Biochemist: A phenylalanine on one strand of this target sits right in the middle of the binding site. The protein is UDP-N-acetylmuramate--alanine ligase from the FCB group, possibly just one domain of it, and the binder is a nanobody.

Target: MESLFSYGTLQYRKVQIETFGRILNGTNDILIGYKLKELKIKNQDVINTSGEENHPIIYKTENKSDFIKGILFKVYKEEIILSDKYEACNYKRINLKFQSGKSGWVYVEK

Starting nanobody: QVQLVESGGGLVQAGGSLRLSCAASGRTSSINLMGWFRQAPGKERESVAAIYLNDGVTHYADSVKGRFTISRDNSKNTVYLQMNSLKPEDTAVYYCAASTNPKDGSIGAYKYWGQGTQVTVSS

A model of the two together, with the target as the first chain:
């Protein structure tokens, strides 16, 4: 099992069913040292799945008082490939440690 | 449209304790996150502690972990900061702040601010 931190539309039931064919299980967590901004999505299939043209994207800061609340989901290794396709080319995926001490995959600004 | 009122500041000796309160009024239904910030003379305002009102998830500055505890009473629209083992370097004006953002916890996400309450820790 892998861990996948979502702060955006991967939290939505519709997105999870269309992307993974199931509802994911997860716990609240905090990613320290990141700030949030919005990204306009151009891919119509992604917009149709999420129902939104603007999706959140995060970038690293030097300030530990910046933090992002999200959900740390348990996923199969094969499901990481599916989430990569949904998040598309505007994000990179890295492994980070969270406030809970757990680690997991996060989509961030390139 | 949201007002924040702090109370509980004062003068205390090092090693002592204080409990700050912040009552929110007005259009509070959209508030997702409340926090405490502090500003010492000659320094920038810094985050101290924050709490998400719906699930109680918290974040603390490293300098206060283990000494300060943020808590909430949603029935009173109030958050508290219990400050234990106080040090002279905790001396500052403490501000309550509130955010409508469900995710971003940065200082820039806080839209509403209280007037501040002075905490002075003597050696």
């Amino acid at each position: 099992m892998e861990s996948l931190f979502s702060y955006g539309t991967l939290q939505y039931r519709k997105v999870q069913i269309e992307t993974f064919g199931r509802i994911l299980n997860g716990t609240n967590d905090i990613l320290i040292g990141y700030k949030l901004k919005e990204l306009k999505i151009k891919n119509q299939d992604v917009i149709n799945t999420s129902g939104e043209e603007n999706h959140p994207i995060i970038y690293k800061t030097e300030n530990k008082s910046d933090f992002i609340k999200g959900i740390l989901f348990k996923v199969y290794k094969e499901e990481i490939i599916l989430s990569d396709k949904y998040e598309a080319c505007n994000y990179k995926r890295i492994n980070l440690k969270f406030q809970s001490g757990k680690s997991g995959w996060v989509y961030v600004e390139k | 449209q949201v007002q924040l009122v702090e109370s509980g500041g004062g003068l205390v000796q090092a090693g002592g304790s204080l409990r700050l309160s912040c009552a929110a009024s007005g259009r509070t239904s959209s508030i997702n996150l409340m926090g405490w910030f502090r500003q010492a003379p000659g320094k920038e305002r810094e985050s101290v502690a924050a709490i998400y009102l719906n699930d109680g998830v918290t974040h603390y500055a490293d300098s206060v972990k283990g000494r300060f505890t943020i808590s909430r009473d949603n029935s009173k629209n109030t958050v508290y900061l219990q400050m234990n083992s106080l040090k002279p370097e905790d001396t500052a004006v403490y501000y309550c702040a509130a955010s409508t953002n469900p995710k971003d916890g940065s200082i820039g996400a806080y839209k509403y601010w209280g007037q501040g309450t002075q905490v002075t820790v003597s050696s």

Numbering is sequential along each chain, with no antibody scheme. What surrounds that phenylalanine?

Structural biologist: It is target F67, and the nanobody's CDR2 and CDR3 meet around it and nearby K69. Every structure here is modelled, and every effect on binding is a computed judgment of that interface, never a measurement.

Biochemist: The starting nanobody is our working design. What do S106E and I107Y in CDR3 do to it?

Structural biologist: Predicted binding is far weaker, with no reliable placement on the target. Binder S106 rests against target K35 and D66, while I107 just grazes D66. Glutamate might be repelled by that aspartate, or tyrosine might be too bulky.

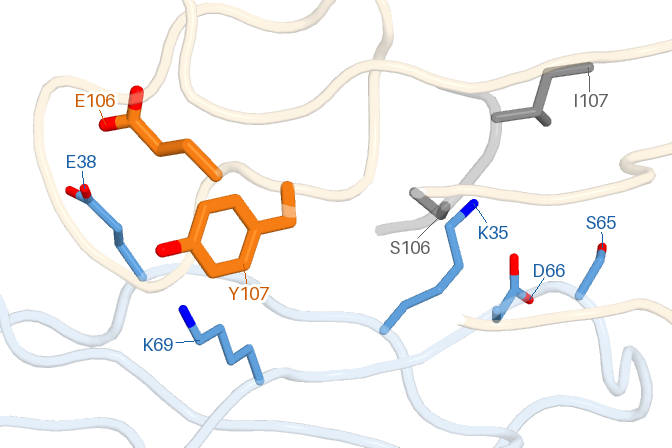
S106E and I107Y overlaid on the earlier pose near target K35 and D66, with old side chains gray, new ones orange and target residues blue. Throughout, dashed lines are the polar contacts of just the one model drawn; a bond that most other predictions lack is treated as absent in the text.

Biochemist: What about Y52D with D55Q, in CDR2?

Structural biologist: That design underperforms badly in silico, and its pose is uncertain. Binder Y52 lies against target F67 and K69, and D55 makes a hydrogen bond to target N28 and a salt bridge to K69. The substitutions remove both the ring and that charge, so either could be responsible.

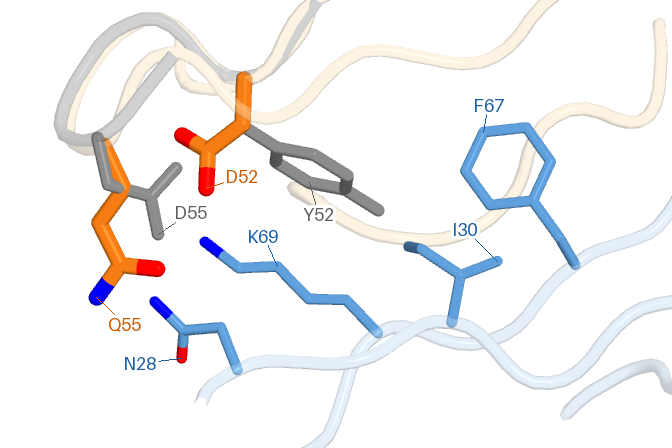
Y52D and D55Q overlaid on the earlier pose, with target N28, F67 and K69.

Biochemist: And Y52T together with G105S in CDR3?

Structural biologist: They come out far behind in the prediction, without a dependable pose. Threonine offers target F67 much less surface than tyrosine. Serine adds a side chain where binder G105 forms a backbone-to-backbone hydrogen bond with F67, so both may disturb the same spot.

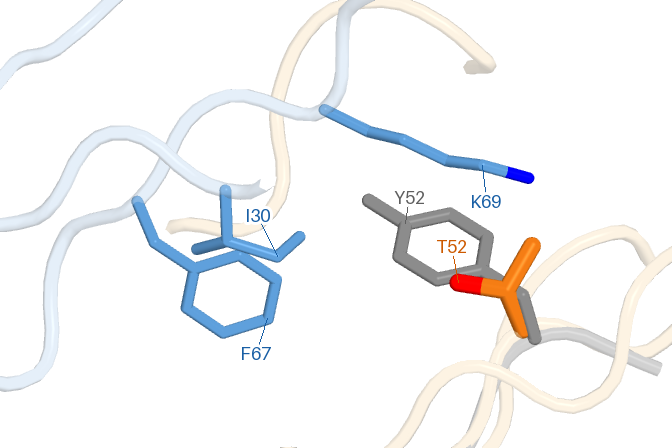
Y52T overlaid on the earlier pose, with target I30, F67 and K69.

Biochemist: How do P102D and G105E fare in CDR3?

Structural biologist: Predicted binding is much weaker, and no convincing complex forms. Binder P102 only brushes target K69, though proline may help shape the loop. Glutamate brings bulk and charge to the close backbone approach at target F67. Their effects can't be separated.

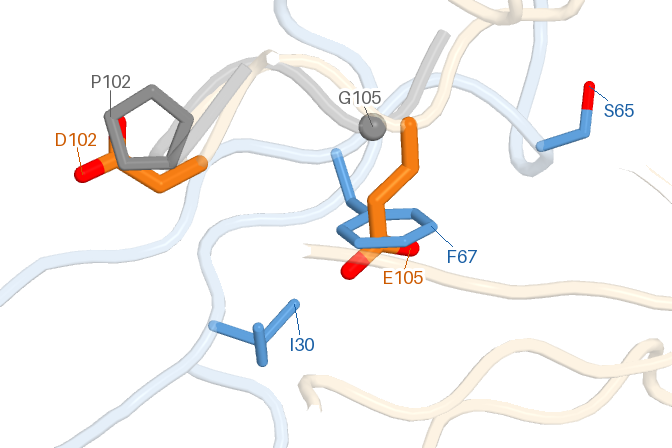
P102D and G105E overlaid on the earlier pose, with target I30, S65 and F67.

Biochemist: What does G105R do alone?

Structural biologist: It underperforms severely in silico, leaving the pose unresolved. Here the loss belongs to this position. Glycine lets a backbone come very close to another strand and adopt unusual angles, and either property could underlie its hydrogen bond to target F67.

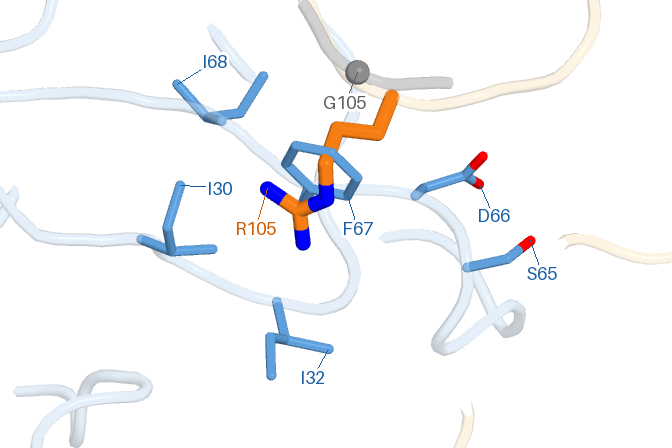
G105R overlaid on the earlier pose, with target D66, F67 and I68.

Biochemist: And G105A, paired with P102Y?

Structural biologist: The pair comes out far behind in the prediction. Binder Y102 leans on target K69 and hydrogen-bonds to it, and binder V57 reaches K69 too. But A105 touches target F67 without the backbone bond, binder K103 loses its backbone bond to K69 and its contact with target Y7, and binder D104 leaves target L36. The new contacts apparently cannot replace the backbone pairing, whichever substitution breaks it.

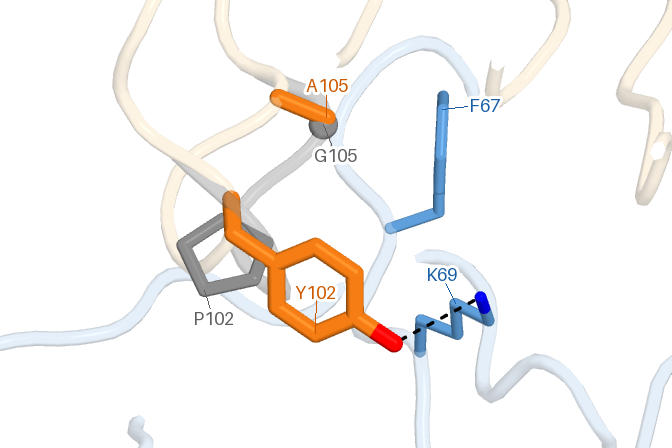
G105A and P102Y beside target F67 and K69.

Biochemist: What happens with Y52G?

Structural biologist: Predicted binding is weaker. Glycine gives up the contact with target F67 and scarcely reaches K69. Binder D55 also loses its hydrogen bond to target N28, and binder K103 its contact with target L36, suggesting that the ring helps seat both loops.

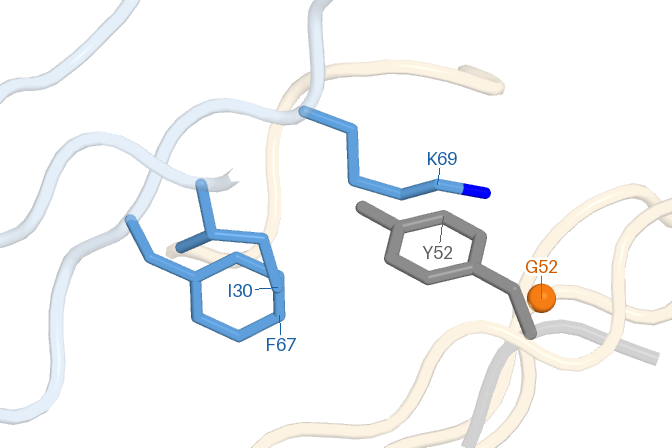
Y52G beside target I30, F67 and K69.

Biochemist: How about two lysines in CDR2, D55K and T58K?

Structural biologist: They underperform heavily in silico, and the binder cannot be placed with confidence. D55K puts a positive charge where the salt bridge to target K69 was. Binder T58 bonds to target Q99 through backbone, which lysine could in principle retain. I suspect the charge reversal, but it isn't isolated.

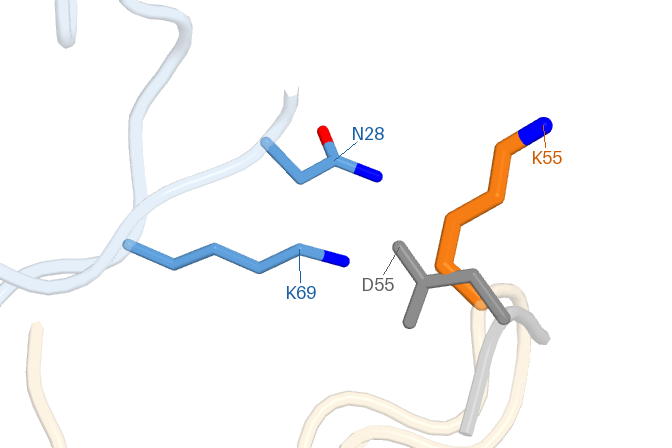
D55K overlaid on the earlier pose, with target N28 and K69.

Biochemist: What is the call on G105I?

Structural biologist: It comes out well behind in the prediction, with no trustworthy pose. An uncharged, branched side chain fares as poorly as arginine, so the backbone bond to target F67 probably depends on glycine's size or flexibility.

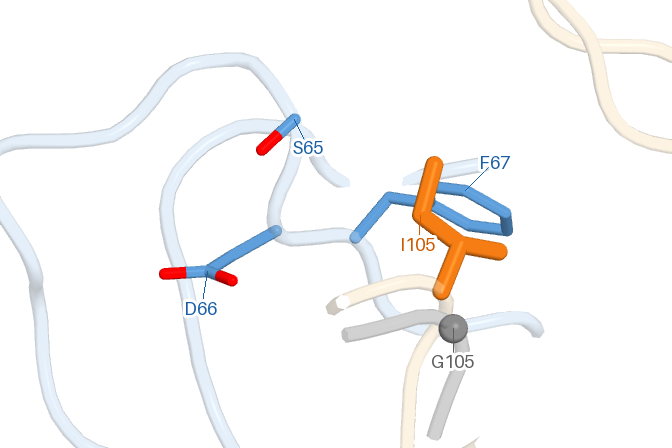
G105I overlaid on the earlier pose, with target S65, D66 and F67.

Biochemist: And Y52K on its own?

Structural biologist: Predicted binding is far weaker, and the pose becomes doubtful. Lysine lacks a flat face for target F67 and brings a positive charge near target K69. That added repulsion could explain why it costs more than glycine.

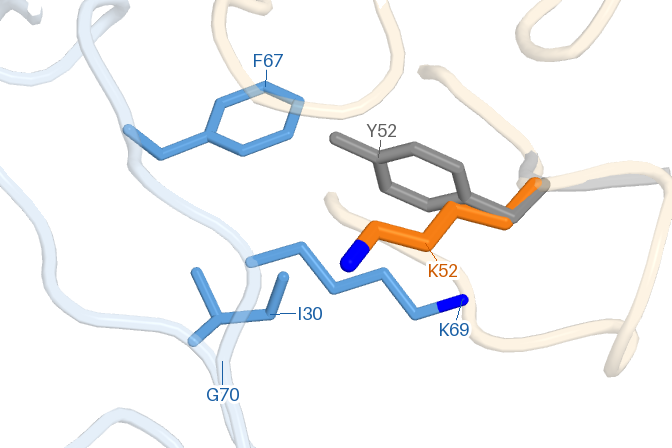
Y52K overlaid on the earlier pose, with target I30, F67 and K69.

Biochemist: What of Y52R with L33M in CDR1?

Structural biologist: This design also underperforms by a wide margin in silico and finds no settled placement. Binder L33 has only a glancing contact with target F67. Arginine may repeat lysine's clash of charges with target K69, although methionine could contribute.

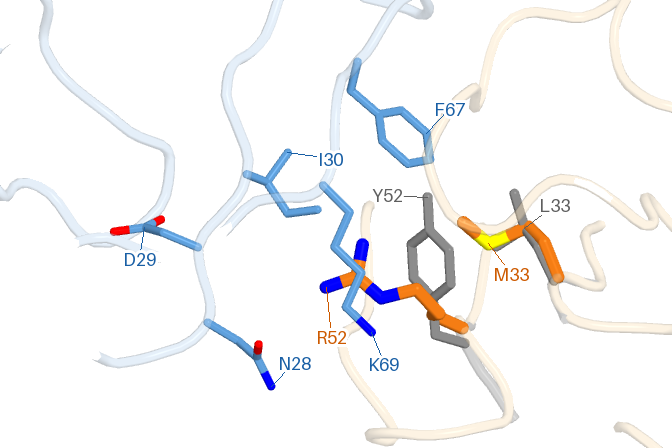
Y52R and L33M overlaid on the earlier pose, with target I30, F67 and K69.

Biochemist: How does Y52F do with K103R in CDR3?

Structural biologist: It comes out ahead in the prediction and becomes the working design. Binder F52 still rests on target F67 and K69, so those contacts don't need the hydroxyl. Binder R103 keeps lysine's contacts with target Y7 and L36 and the backbone bond to K69, while adding a hydrogen bond to Y7's backbone and packing against K69. Binder V57 now meets K69, and binder D104 meets target I68. The gain belongs to the pair.

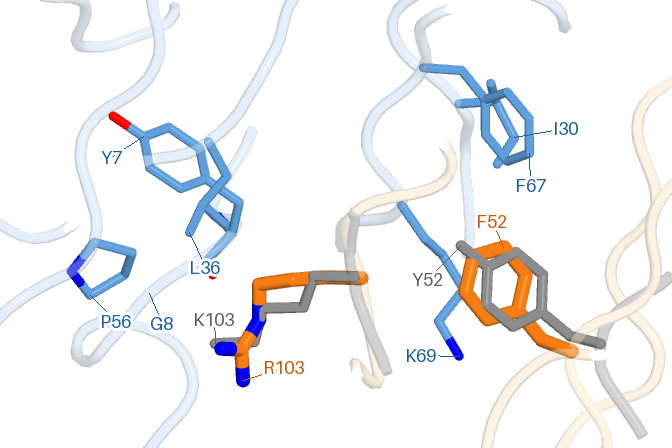
Y52F and K103R among target Y7, L36, F67 and K69.

Biochemist: From there, what do G105L and S106R do?

Structural biologist: Predicted binding is much weaker, with no credible pose. Leucine probably obstructs the backbone approach to target F67. Arginine might pair with target D66, but it would also sit near target K35, and its own effect is hidden.

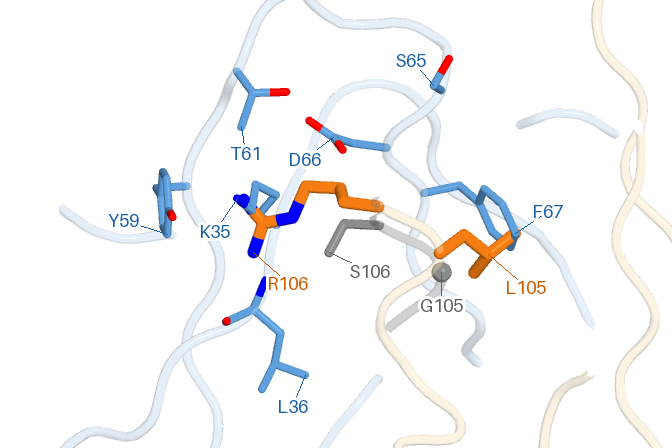
G105L and S106R overlaid on the earlier pose, with target K35, D66 and F67.

Biochemist: And D104P with I107V?

Structural biologist: They fall far behind in the prediction, and the placement is unreliable. Binder D104 lies against target L36 and I68, between the residues that bond to the target's backbone. Proline could distort that stretch. Valine trims a side chain that hardly meets target D66, which seems milder but isn't tested alone.

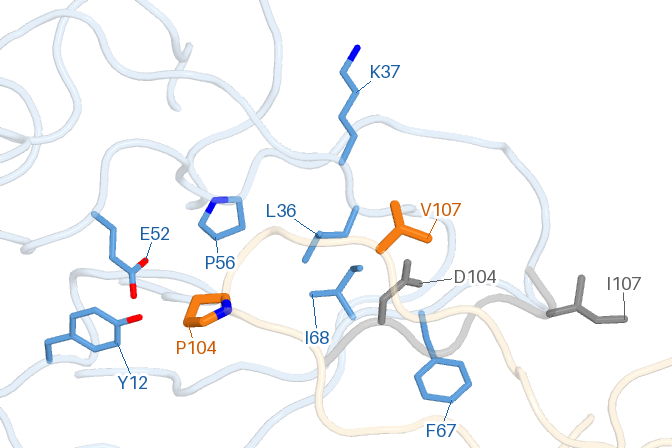
D104P and I107V overlaid on the earlier pose, with target L36, F67 and I68.

Biochemist: What does R103I do?

Structural biologist: It outperforms the working design in silico and replaces it. Isoleucine gives up the hydrogen bond to target Y7 and the packing on K69, but keeps the backbone bond to K69 and nestles against Y7, L36 and I68. Binder D104 loses its contact with I68. A nonpolar side chain plausibly suits this greasy patch.

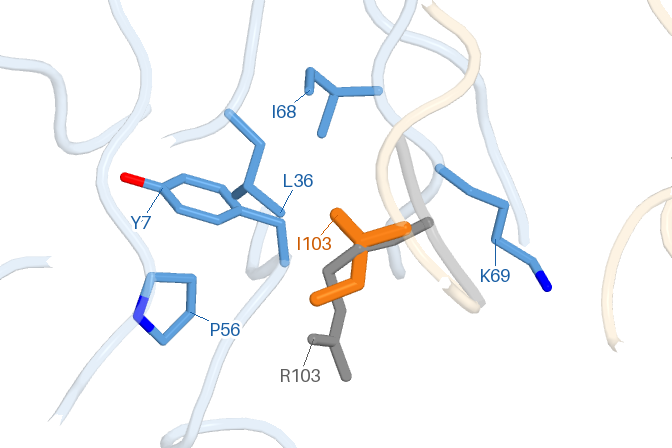
R103I among target Y7, L36, I68 and K69.

Biochemist: What about A50N in CDR2 with D104E?

Structural biologist: Predicted binding is stronger, and both are carried forward. Binder N50 touches target F67, as alanine does. Where D104 meets only target L36, the longer E104 also reaches K35 and I68, while binder I103 slips away from target Y7. That reach is a plausible reason, though no salt bridge to K35 appears and N50 may share the credit.

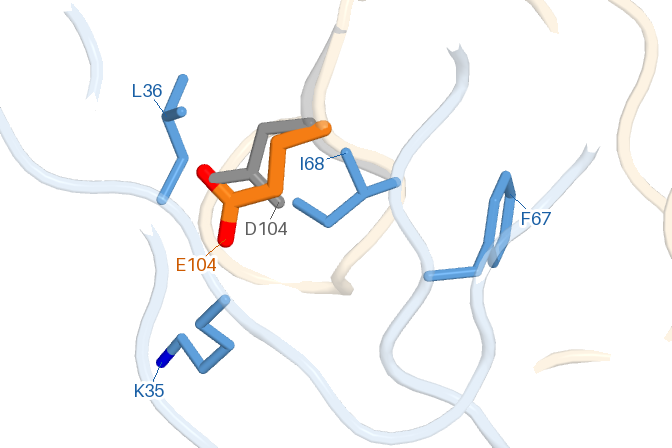
D104E beside target K35, L36 and I68.

Biochemist: In that background, what does I103R do?

Structural biologist: It comes out about level in the prediction, so isoleucine stays. Arginine regains the hydrogen bond to target Y7's backbone, and both residues touch L36 and make the backbone bond to K69. Isoleucine's earlier advantage seems to depend on the surrounding sequence.

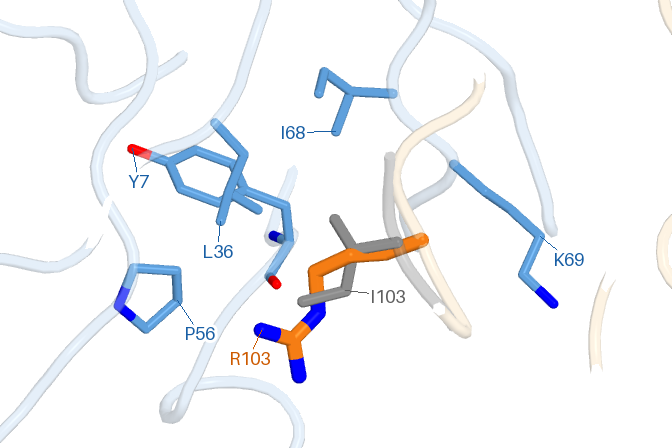
I103R among target Y7, L36, I68 and K69.

Biochemist: And I103K with E104D, restoring the starting residues there?

Structural biologist: That design underperforms sharply in silico. The pose shifts, neither residue keeps steady contact with the target, and the salt bridge from binder framework D62 to target K64 disappears. The same residues do engage the target in the starting design, and the contacts don't explain the difference.

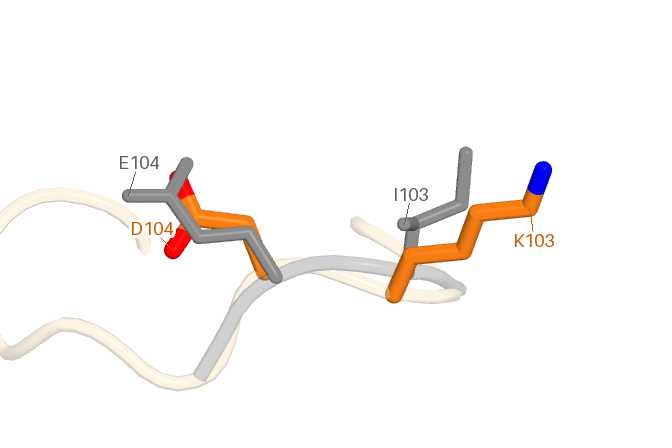
I103K and E104D with the old binder overlaid on the new pose, where no target residue is near enough to draw.

Biochemist: What about F52W with E104D?

Structural biologist: Predicted binding is far weaker. Binder W52 still lies against target F67 and K69, and binder I103 regains target Y7, but D104 loses target K35 and I68, keeping only L36. Both designs that restore aspartate suffer, which points toward glutamate, yet each has another substitution, and tryptophan may fit less well.

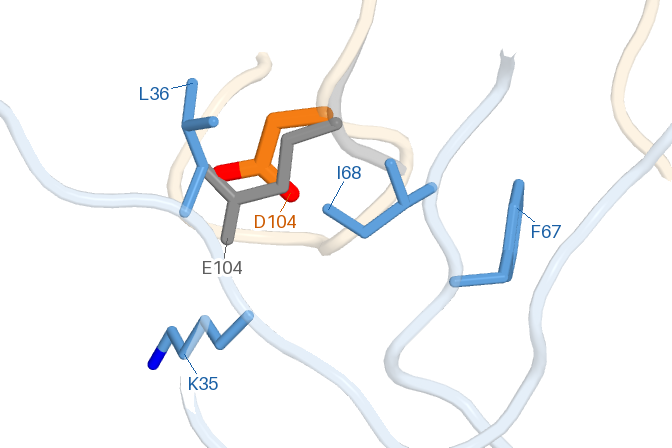
E104D beside target K35, L36 and I68.

Biochemist: Which design is best overall?

Structural biologist: The one carrying A50N, Y52F, K103I and D104E. Its predicted binding is far stronger than the start's, and its interface is modelled with confidence.

Final nanobody: QVQLVESGGGLVQAGGSLRLSCAASGRTSSINLMGWFRQAPGKERESVANIFLNDGVTHYADSVKGRFTISRDNSKNTVYLQMNSLKPEDTAVYYCAASTNPIEGSIGAYKYWGQGTQVTVSS

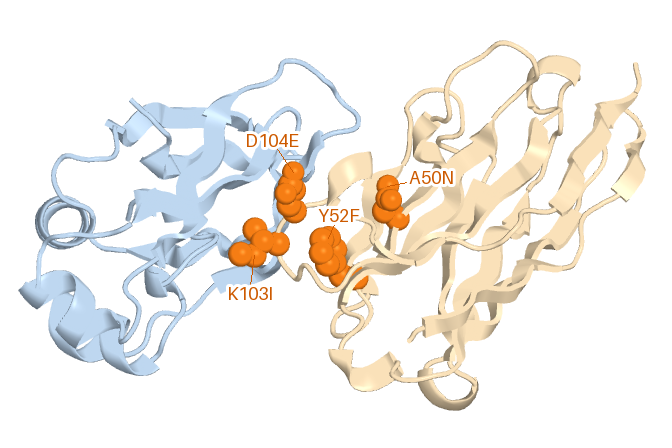
The whole final complex, with the target pale blue, the binder pale orange and side chains that differ from the start as orange spheres.

Biochemist: So what does this target want from a binder?

Structural biologist: The predictions favor CDR3 running along the target's strand, with backbone hydrogen bonds from binder 103 to target K69 and from binder 105 to target F67. They favor glycine at 105, since every design replacing it falls far behind. Isoleucine or arginine suits 103, against target L36. Glutamate appears preferable at 104, spanning target K35, L36 and I68, and serine remains at 106 beside K35 and D66.

In CDR2, they favor phenylalanine or tyrosine at 52 against target F67 and K69, with N50 alongside, though its own contribution is unknown. The best design retains D55's salt bridge to K69, T58's backbone bond to target Q99, V57 and H59 over target I30 and I32, and framework D62 paired with target K64. The predictions argue against any side chain at 105, against removing the ring at 52 and, less certainly, against positive charge at 52 or 55 and proline or aspartate at 104.